The target is an adenine-specific, site-specific DNA methyltransferase from Bacillota, possibly just one domain: MENYTNEELTAALWEVASTISKCEKMQGKFAQGTSQCSLLRNRIKAMDISKLLIENKLAKKEQKIIEQYTKEELIKALKPVVSVISKCEKAQGKFEEGTTHHRRLENLIKAMNISKGLLEEQLTLME

The starting binder is an antibody Fv: VH: QVQLQQSGAELVKPGASVKLSCKASGYTEEFGLMNWVRQRPEQGLEWIGWINPQTGVTQYNEKFKGKATLTTDTSSSTAYMQLSRLTSEDSAVYFCARFIIARQEMYWGQGTLVTVSA VL: DIVMTQSPATLSVTPGDRVSLSCRASQSIEDDVHWYQQKSHESPRLLIKYADVLLSGIPSRFSGSGSGSDFTLSINSVEPEDVGVYYCQNIFVMPLTFGAGTKLELK

Predicted structure:
Amino acid sequence: MENYTNEELTAALWEVASTISKCEKMQGKFAQGTSQCSLLRNRIKAMDISKLLIENKLAKKEQKIIEQYTKEELIKALKPVVSVISKCEKAQGKFEEGTTHHRRLENLIKAMNISKGLLEEQLTLME
Amino acid sequence: QVQLQQSGAELVKPGASVKLSCKASGYTEEFGLMNWVRQRPEQGLEWIGWINPQTGVTQYNEKFKGKATLTTDTSSSTAYMQLSRLTSEDSAVYFCARFIIARQEMYWGQGTLVTVSA
Amino acid sequence: DIVMTQSPATLSVTPGDRVSLSCRASQSIEDDVHWYQQKSHESPRLLIKYADVLLSGIPSRFSGSGSGSDFTLSINSVEPEDVGVYYCQNIFVMPLTFGAGTKLELK
Repeated sequence: MENYTNEELTAALWEVASTISKCEKMQGKFAQGTSQCSLLRNRIKAMDISKLLIENKLAKKEQKIIEQYTKEELIKALKPVVSVISKCEKAQGKFEEGTTHHRRLENLIKAMNISKGLLEEQLTLME
Repeated sequence: QVQLQQSGAELVKPGASVKLSCKASGYTEEFGLMNWVRQRPEQGLEWIGWINPQTGVTQYNEKFKGKATLTTDTSSSTAYMQLSRLTSEDSAVYFCARFIIARQEMYWGQGTLVTVSA
Repeated sequence: DIVMTQSPATLSVTPGDRVSLSCRASQSIEDDVHWYQQKSHESPRLLIKYADVLLSGIPSRFSGSGSGSDFTLSINSVEPEDVGVYYCQNIFVMPLTFGAGTKLELK
């Protein structure tokens, strides 16, 4: 399995927490029951799972993910994470390498790929 | 509630080094980033960098690399900043500020005045 | 590095005034701006995160707006206790630069 440095994990935690906050801000702008609100709810849940996985890696602890989430919930979290990666990659293609926006999206894509990798690793360990 | 207590004022000669401390108390178990910020007289805030107190991971503003060194002692819940090769331009108040990542809340220390060759 | 430009440098007000403080980023930074208040002889306090989200415990007379490169902090009815310096901060990319501040003072 991939070994991420503490530096990479800390940067990923920053980006995941930022993503949660922005999703929560946006979710408050849609009425409950809409597809936009549901998409954001699913994304927030996937980011919350990602946050816990990153925090556990940084703390070198693994017991809490099993206590909080089922295997089914972890499987369902993959799609929102992959969706964020795809969205960011498309957006990044609109900016030239070396620009600030390209760099910000690179950081976010790396964080989401770390999240995806940790999810996949955890799922392997559970079966 | 998180509270940050910074070390007392420092009066130092040019060329010297000083080590400032920032002790956290209260609820500190959540992941946070200890930021350090400089405020020179009649000037604004300057971000120096941050340290993750639990892992020792740091990020620096390039402007302060070689000037500032951030460290932590998890057993005492204390973060440190060493300032090296001080000049009069380093005379300032230095704040620590803990950003709790999950709650996106920020708690500030009271600041430490550093005076070089005053 | 992203430069955060605040204007005006000083704003003299009368209690009850509605005021707006400007912050401009040198590049688009989406809504990744924090706003701080620093009263005389005090530490800064985070007022607003992500351009327009008010922190718990901050009076509702404060609000934020903007996205991209232009951001505004508004106080809809200034109180004497609001005197101080207000800073915006880039949180889009490192280094997490601050603006030079806007000093709010009473006439």

The site is helical. The heavy chain covers a largely hydrophobic patch around target Leu13, Trp14 and Leu58, while the light chain meets basic Lys22, Lys25 and Arg104, along with Thr100 and His101. Binder residues are prefixed H: (heavy) or L: (light), target residues have no prefix, and numbering is sequential along each chain. Nothing here is measured: all structures and effects on binding are computed.

## Design 1

What does leucine in place of L:Phe92, in CDR-L3, do?

Prediction: The modelled interface deteriorates. Phenylalanine rests against Thr100, His101 and Arg104 and makes a backbone hydrogen bond to Arg104. With leucine, the model cannot place the antibody reliably, so the new contacts are unknown. The starting binder remains the parent sequence, on which replacements are tried.

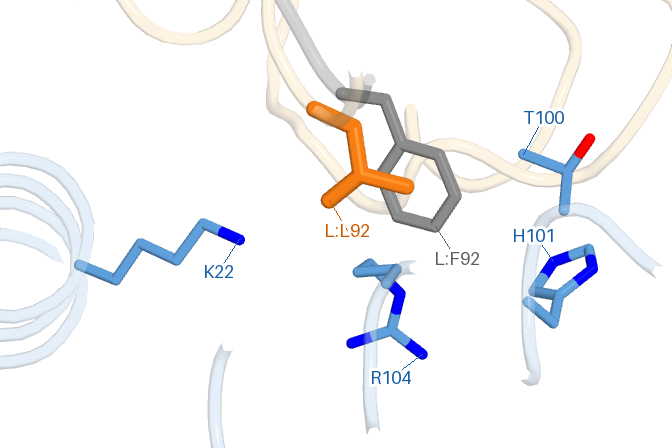
Leucine (orange) in place of L:Phe92 (gray), with target Lys22, Thr100, His101 and Arg104 (blue). Throughout, dashed lines are the polar contacts of just the one model drawn; the text counts only contacts that most of the models share.

## Design 2

How does serine in place of H:Thr58, in CDR-H2, fare?

Prediction: The modelled interface holds steady. Neither residue keeps contact with the target, which probably explains why removing a methyl group matters little. The parent sequence keeps threonine.

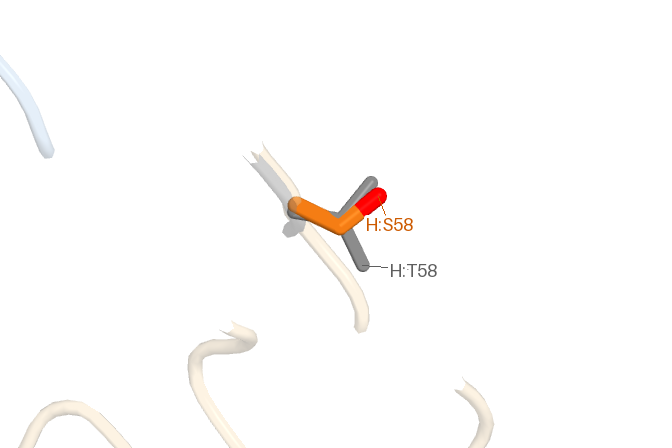
Serine in place of H:Thr58, with no target residue near enough to draw.

## Design 3

What follows from glutamate in place of L:Asp32, in CDR-L1?

Prediction: Little changes in the modelled interface. Glutamate preserves aspartate's salt bridges to Lys22 and Arg104, and its longer side chain also lies against Lys22. That extra contact brings no evident benefit, and aspartate stays.

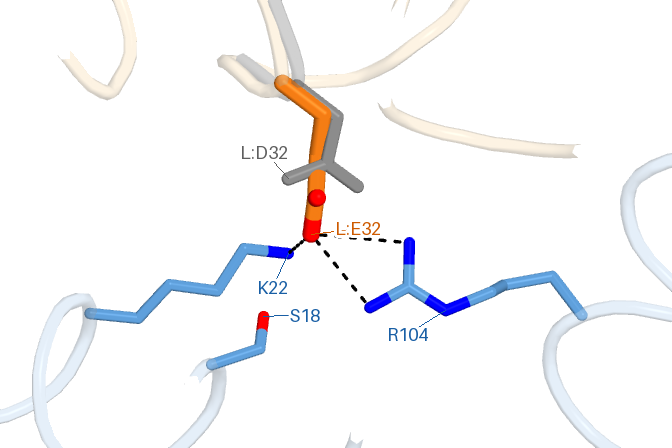
Glutamate in place of L:Asp32, with target Ser18, Lys22 and Arg104.

## Design 4

What happens with aspartate in place of L:Glu30, in CDR-L1?

Prediction: The modelled interface fares about the same. Glutamate forms a salt bridge with Lys22, whereas the shorter aspartate makes no lasting contact. The bridge may be dispensable because L:Asp31 and L:Asp32 also pair with that lysine. The replacement is not kept.

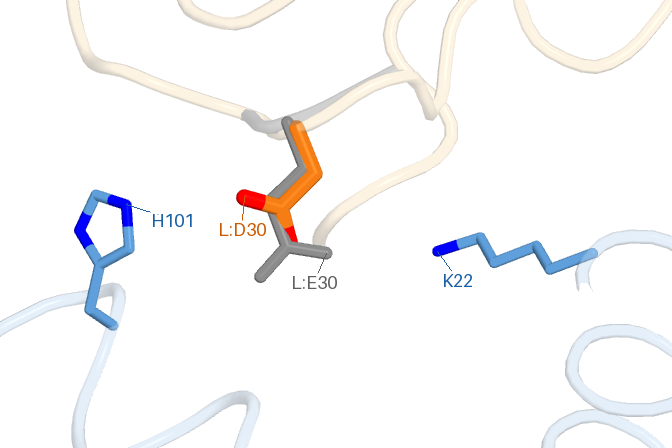
Aspartate in place of L:Glu30, with target Lys22 and His101.

## Design 5

What is the effect of asparagine in place of L:Phe92?

Prediction: It leaves the modelled interface roughly level. Asparagine only grazes Thr100 and Arg104, where the ring lies against both and His101. Hydrogen bonds from the L:Ser28 backbone contact with His101 and from L:Tyr50 to Ser18 disappear, while L:Glu30 gains a salt bridge to Arg104 that may compensate. Phenylalanine stays.

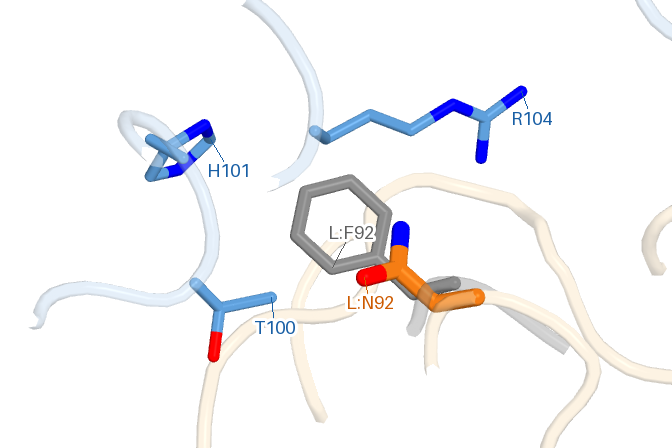
Asparagine in place of L:Phe92, with target Thr100, His101 and Arg104.

## Design 6

How does tyrosine in place of H:Phe31, in CDR-H1, fare?

Prediction: This replacement makes the modelled interface deteriorate. Phenylalanine sits against Leu13, Glu55 and Leu58, but the tyrosine design yields no dependable complex. Its added hydroxyl may be hard to accommodate beside the leucines, though no contacts confirm this. The parent sequence stands.

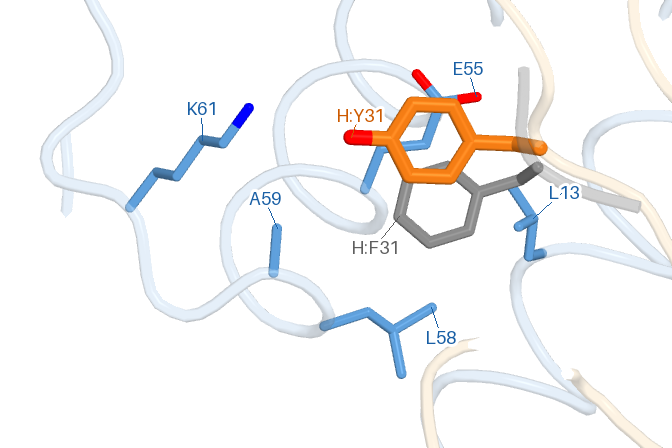
Tyrosine in place of H:Phe31, with target Leu13, Glu55, Leu58, Ala59 and Lys61.

## Design 7

What does glutamate in place of L:Phe92 do?

Prediction: The modelled interface deteriorates, and the replacement is dropped. The ring's contacts with Thr100, His101 and Arg104 give way to an uncertain placement of the antibody. An acid might seem a natural partner for Arg104, but opposite charge alone appears insufficient here.

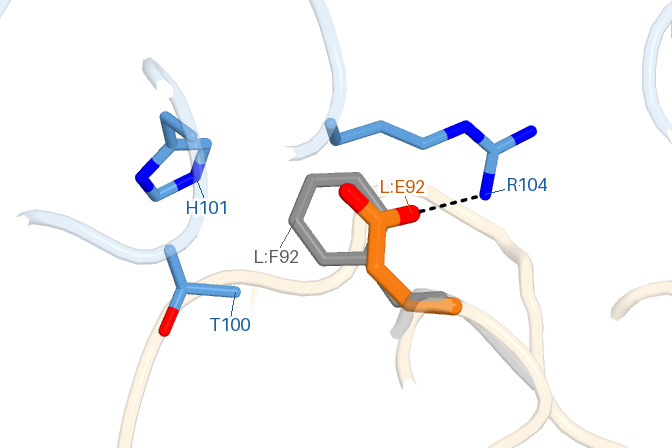
Glutamate in place of L:Phe92, with target Thr100, His101 and Arg104.

## Design 8

What happens with methionine in place of H:Phe31?

Prediction: Overall, the modelled interface holds its ground. Methionine retains the contacts with Leu13 and Leu58 and loses the one with Glu55. Together with the tyrosine result, this suggests that nonpolar contact with the leucines matters more than aromaticity. The parent sequence keeps phenylalanine.

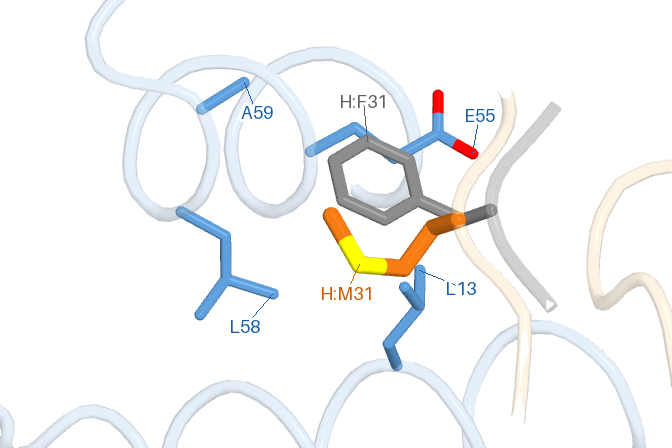
Methionine in place of H:Phe31, with target Leu13, Glu55, Leu58 and Ala59.

## Design 9

What follows from serine in place of L:Asp32?

Prediction: The modelled interface neither improves nor deteriorates. Salt bridges to Lys22 and Arg104 give way to a hydrogen bond with Lys22, and L:Leu96 comes to touch Trp14. Since aspartate, glutamate and serine perform alike, a polar partner for Lys22 may suffice. Aspartate is retained.

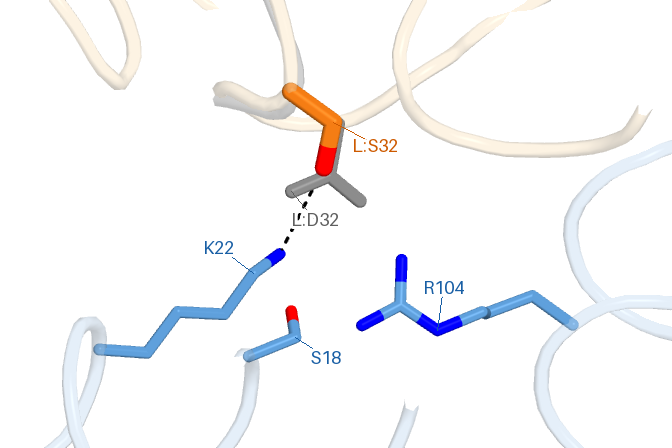
Serine in place of L:Asp32, with target Ser18, Lys22 and Arg104.

## Design 10

How does valine in place of L:Phe92 fare?

Prediction: With valine, the modelled interface deteriorates. No trustworthy arrangement of the complex emerges. A short, branched side chain probably cannot span Thr100, His101 and Arg104 as the ring does, although asparagine's tolerance shows that size is not the whole explanation. Phenylalanine stays.

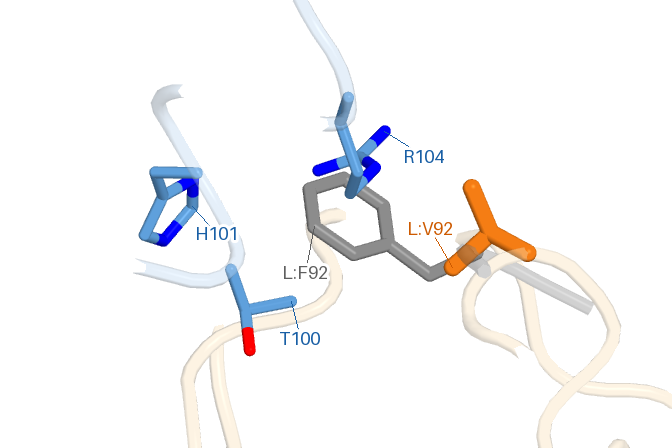
Valine in place of L:Phe92, with target Thr100, His101 and Arg104.

## Design 11

What does valine in place of H:Thr55, in CDR-H2, do?

Prediction: The modelled interface improves greatly. Threonine touches Asn6, while valine touches both Asn6 and Leu58. Exchanging a hydroxyl for a methyl preserves the branched shape and plausibly gives Leu58 a more suitable, nonpolar neighbor. Elsewhere, H:Asn52 settles against Thr10 and H:Gln104 against Ser21, while L:Tyr50 loses its hydrogen bond to Ser18. This design becomes the parent sequence.

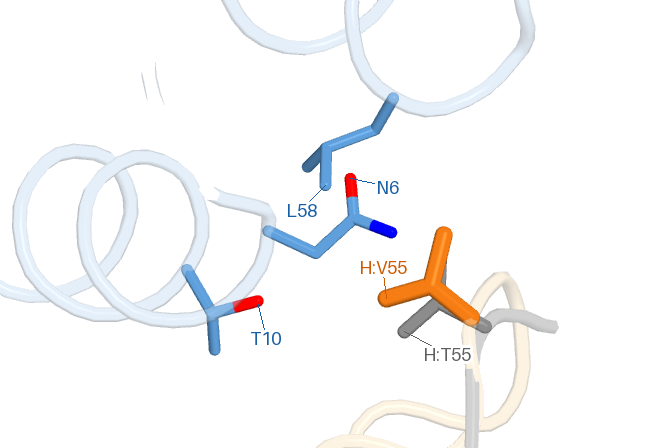
Valine in place of H:Thr55, with target Asn6, Thr10 and Leu58.

## Design 12

With H:Val55 present, what is the effect of leucine in place of L:Phe92?

Prediction: Relative to the new parent sequence, the modelled interface deteriorates. Leucine still lies against Arg104 but loses Thr100, His101 and the backbone hydrogen bond. L:Glu30 gains a salt bridge to Arg104, as it does with asparagine, so the contacts do not explain why leucine fares worse. The replacement is discarded.

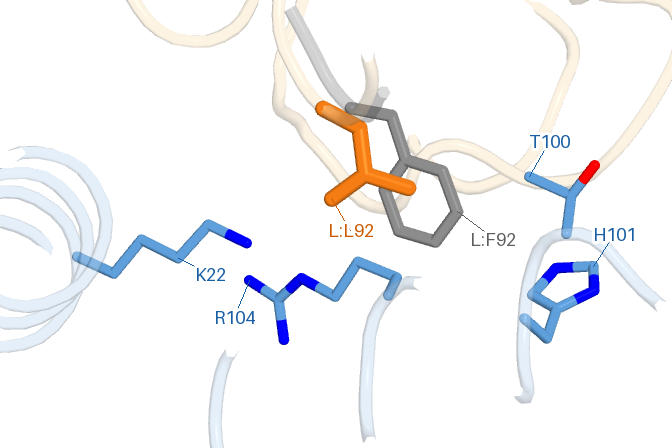
Leucine in place of L:Phe92, with target Lys22, Thr100, His101 and Arg104.

## Design 13

What happens with lysine in place of H:Asn52, in CDR-H2?

Prediction: Lysine causes the modelled interface to deteriorate. Asparagine both touches Thr10 and hydrogen bonds to it, whereas lysine only touches it. The compact amide probably suits the threonine hydroxyl better than a long, charged side chain does. Asparagine stays.

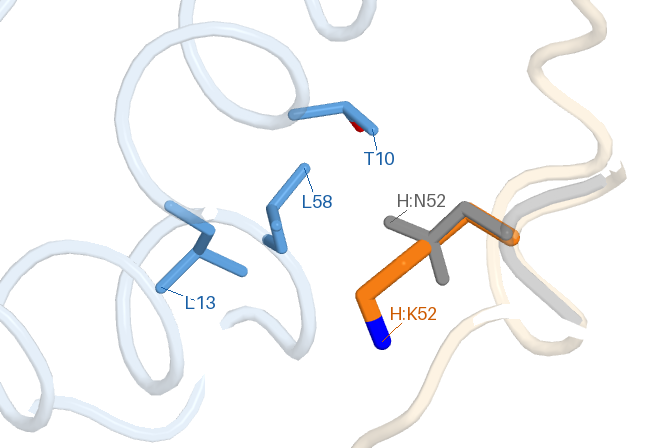
Lysine in place of H:Asn52, with target Thr10, Leu13 and Leu58.

## Design 14

How does phenylalanine in place of H:Leu33, in CDR-H1, fare?

Prediction: The modelled interface improves. Leucine contacts Trp14, while phenylalanine reaches Thr10 as well, suggesting that the broader ring covers this helix face more fully. L:Met94 also gains contact with Trp14, although H:Gln104 no longer presses against Ser21. The replacement is carried forward.

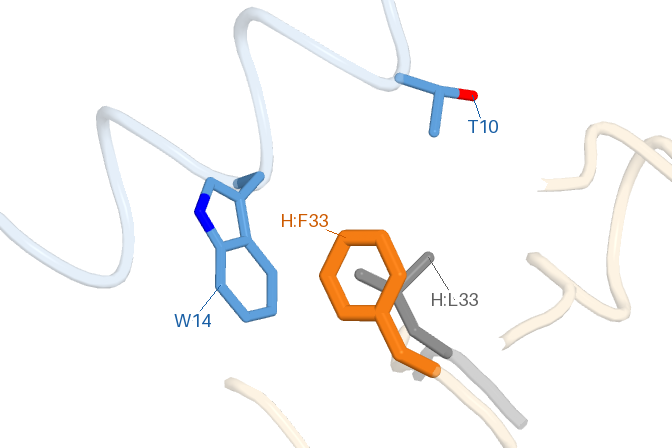
Phenylalanine in place of H:Leu33, with target Thr10 and Trp14.

## What the predictions favor

The best design combines valine in place of H:Thr55 with phenylalanine in place of H:Leu33, and its modelled interface improves greatly over the start: VH: QVQLQQSGAELVKPGASVKLSCKASGYTEEFGFMNWVRQRPEQGLEWIGWINPQVGVTQYNEKFKGKATLTTDTSSSTAYMQLSRLTSEDSAVYFCARFIIARQEMYWGQGTLVTVSA VL: DIVMTQSPATLSVTPGDRVSLSCRASQSIEDDVHWYQQKSHESPRLLIKYADVLLSGIPSRFSGSGSGSDFTLSINSVEPEDVGVYYCQNIFVMPLTFGAGTKLELK

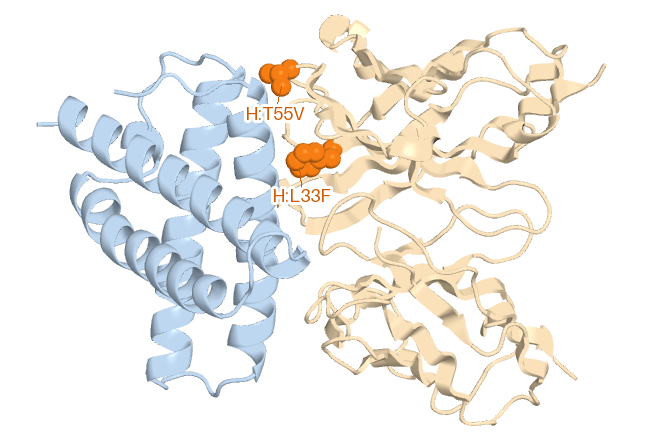
The whole final complex, with the target pale blue, the binder pale orange, and H:Phe33 and H:Val55 as orange spheres.

On the heavy chain, the predictions favor nonpolar coverage: valine at H:55 against Asn6 and Leu58, phenylalanine at H:33 against Thr10 and Trp14, and phenylalanine or methionine at H:31 against Leu13 and Leu58. Among these, H:Asn52 supplies a hydrogen bond to Thr10.

On the light chain, they favor keeping L:Phe92 across Thr100, His101 and Arg104, with asparagine the only tolerated alternative tried. Acidic L:Glu30, L:Asp31, L:Asp32 and L:Asp52 face the target's basic residues. L:30 tolerates aspartate and L:32 glutamate or serine, while L:31 and L:52 are untested.

The replacements to avoid, on these predictions, are leucine, valine or glutamate at L:92, tyrosine at H:31 and lysine at H:52.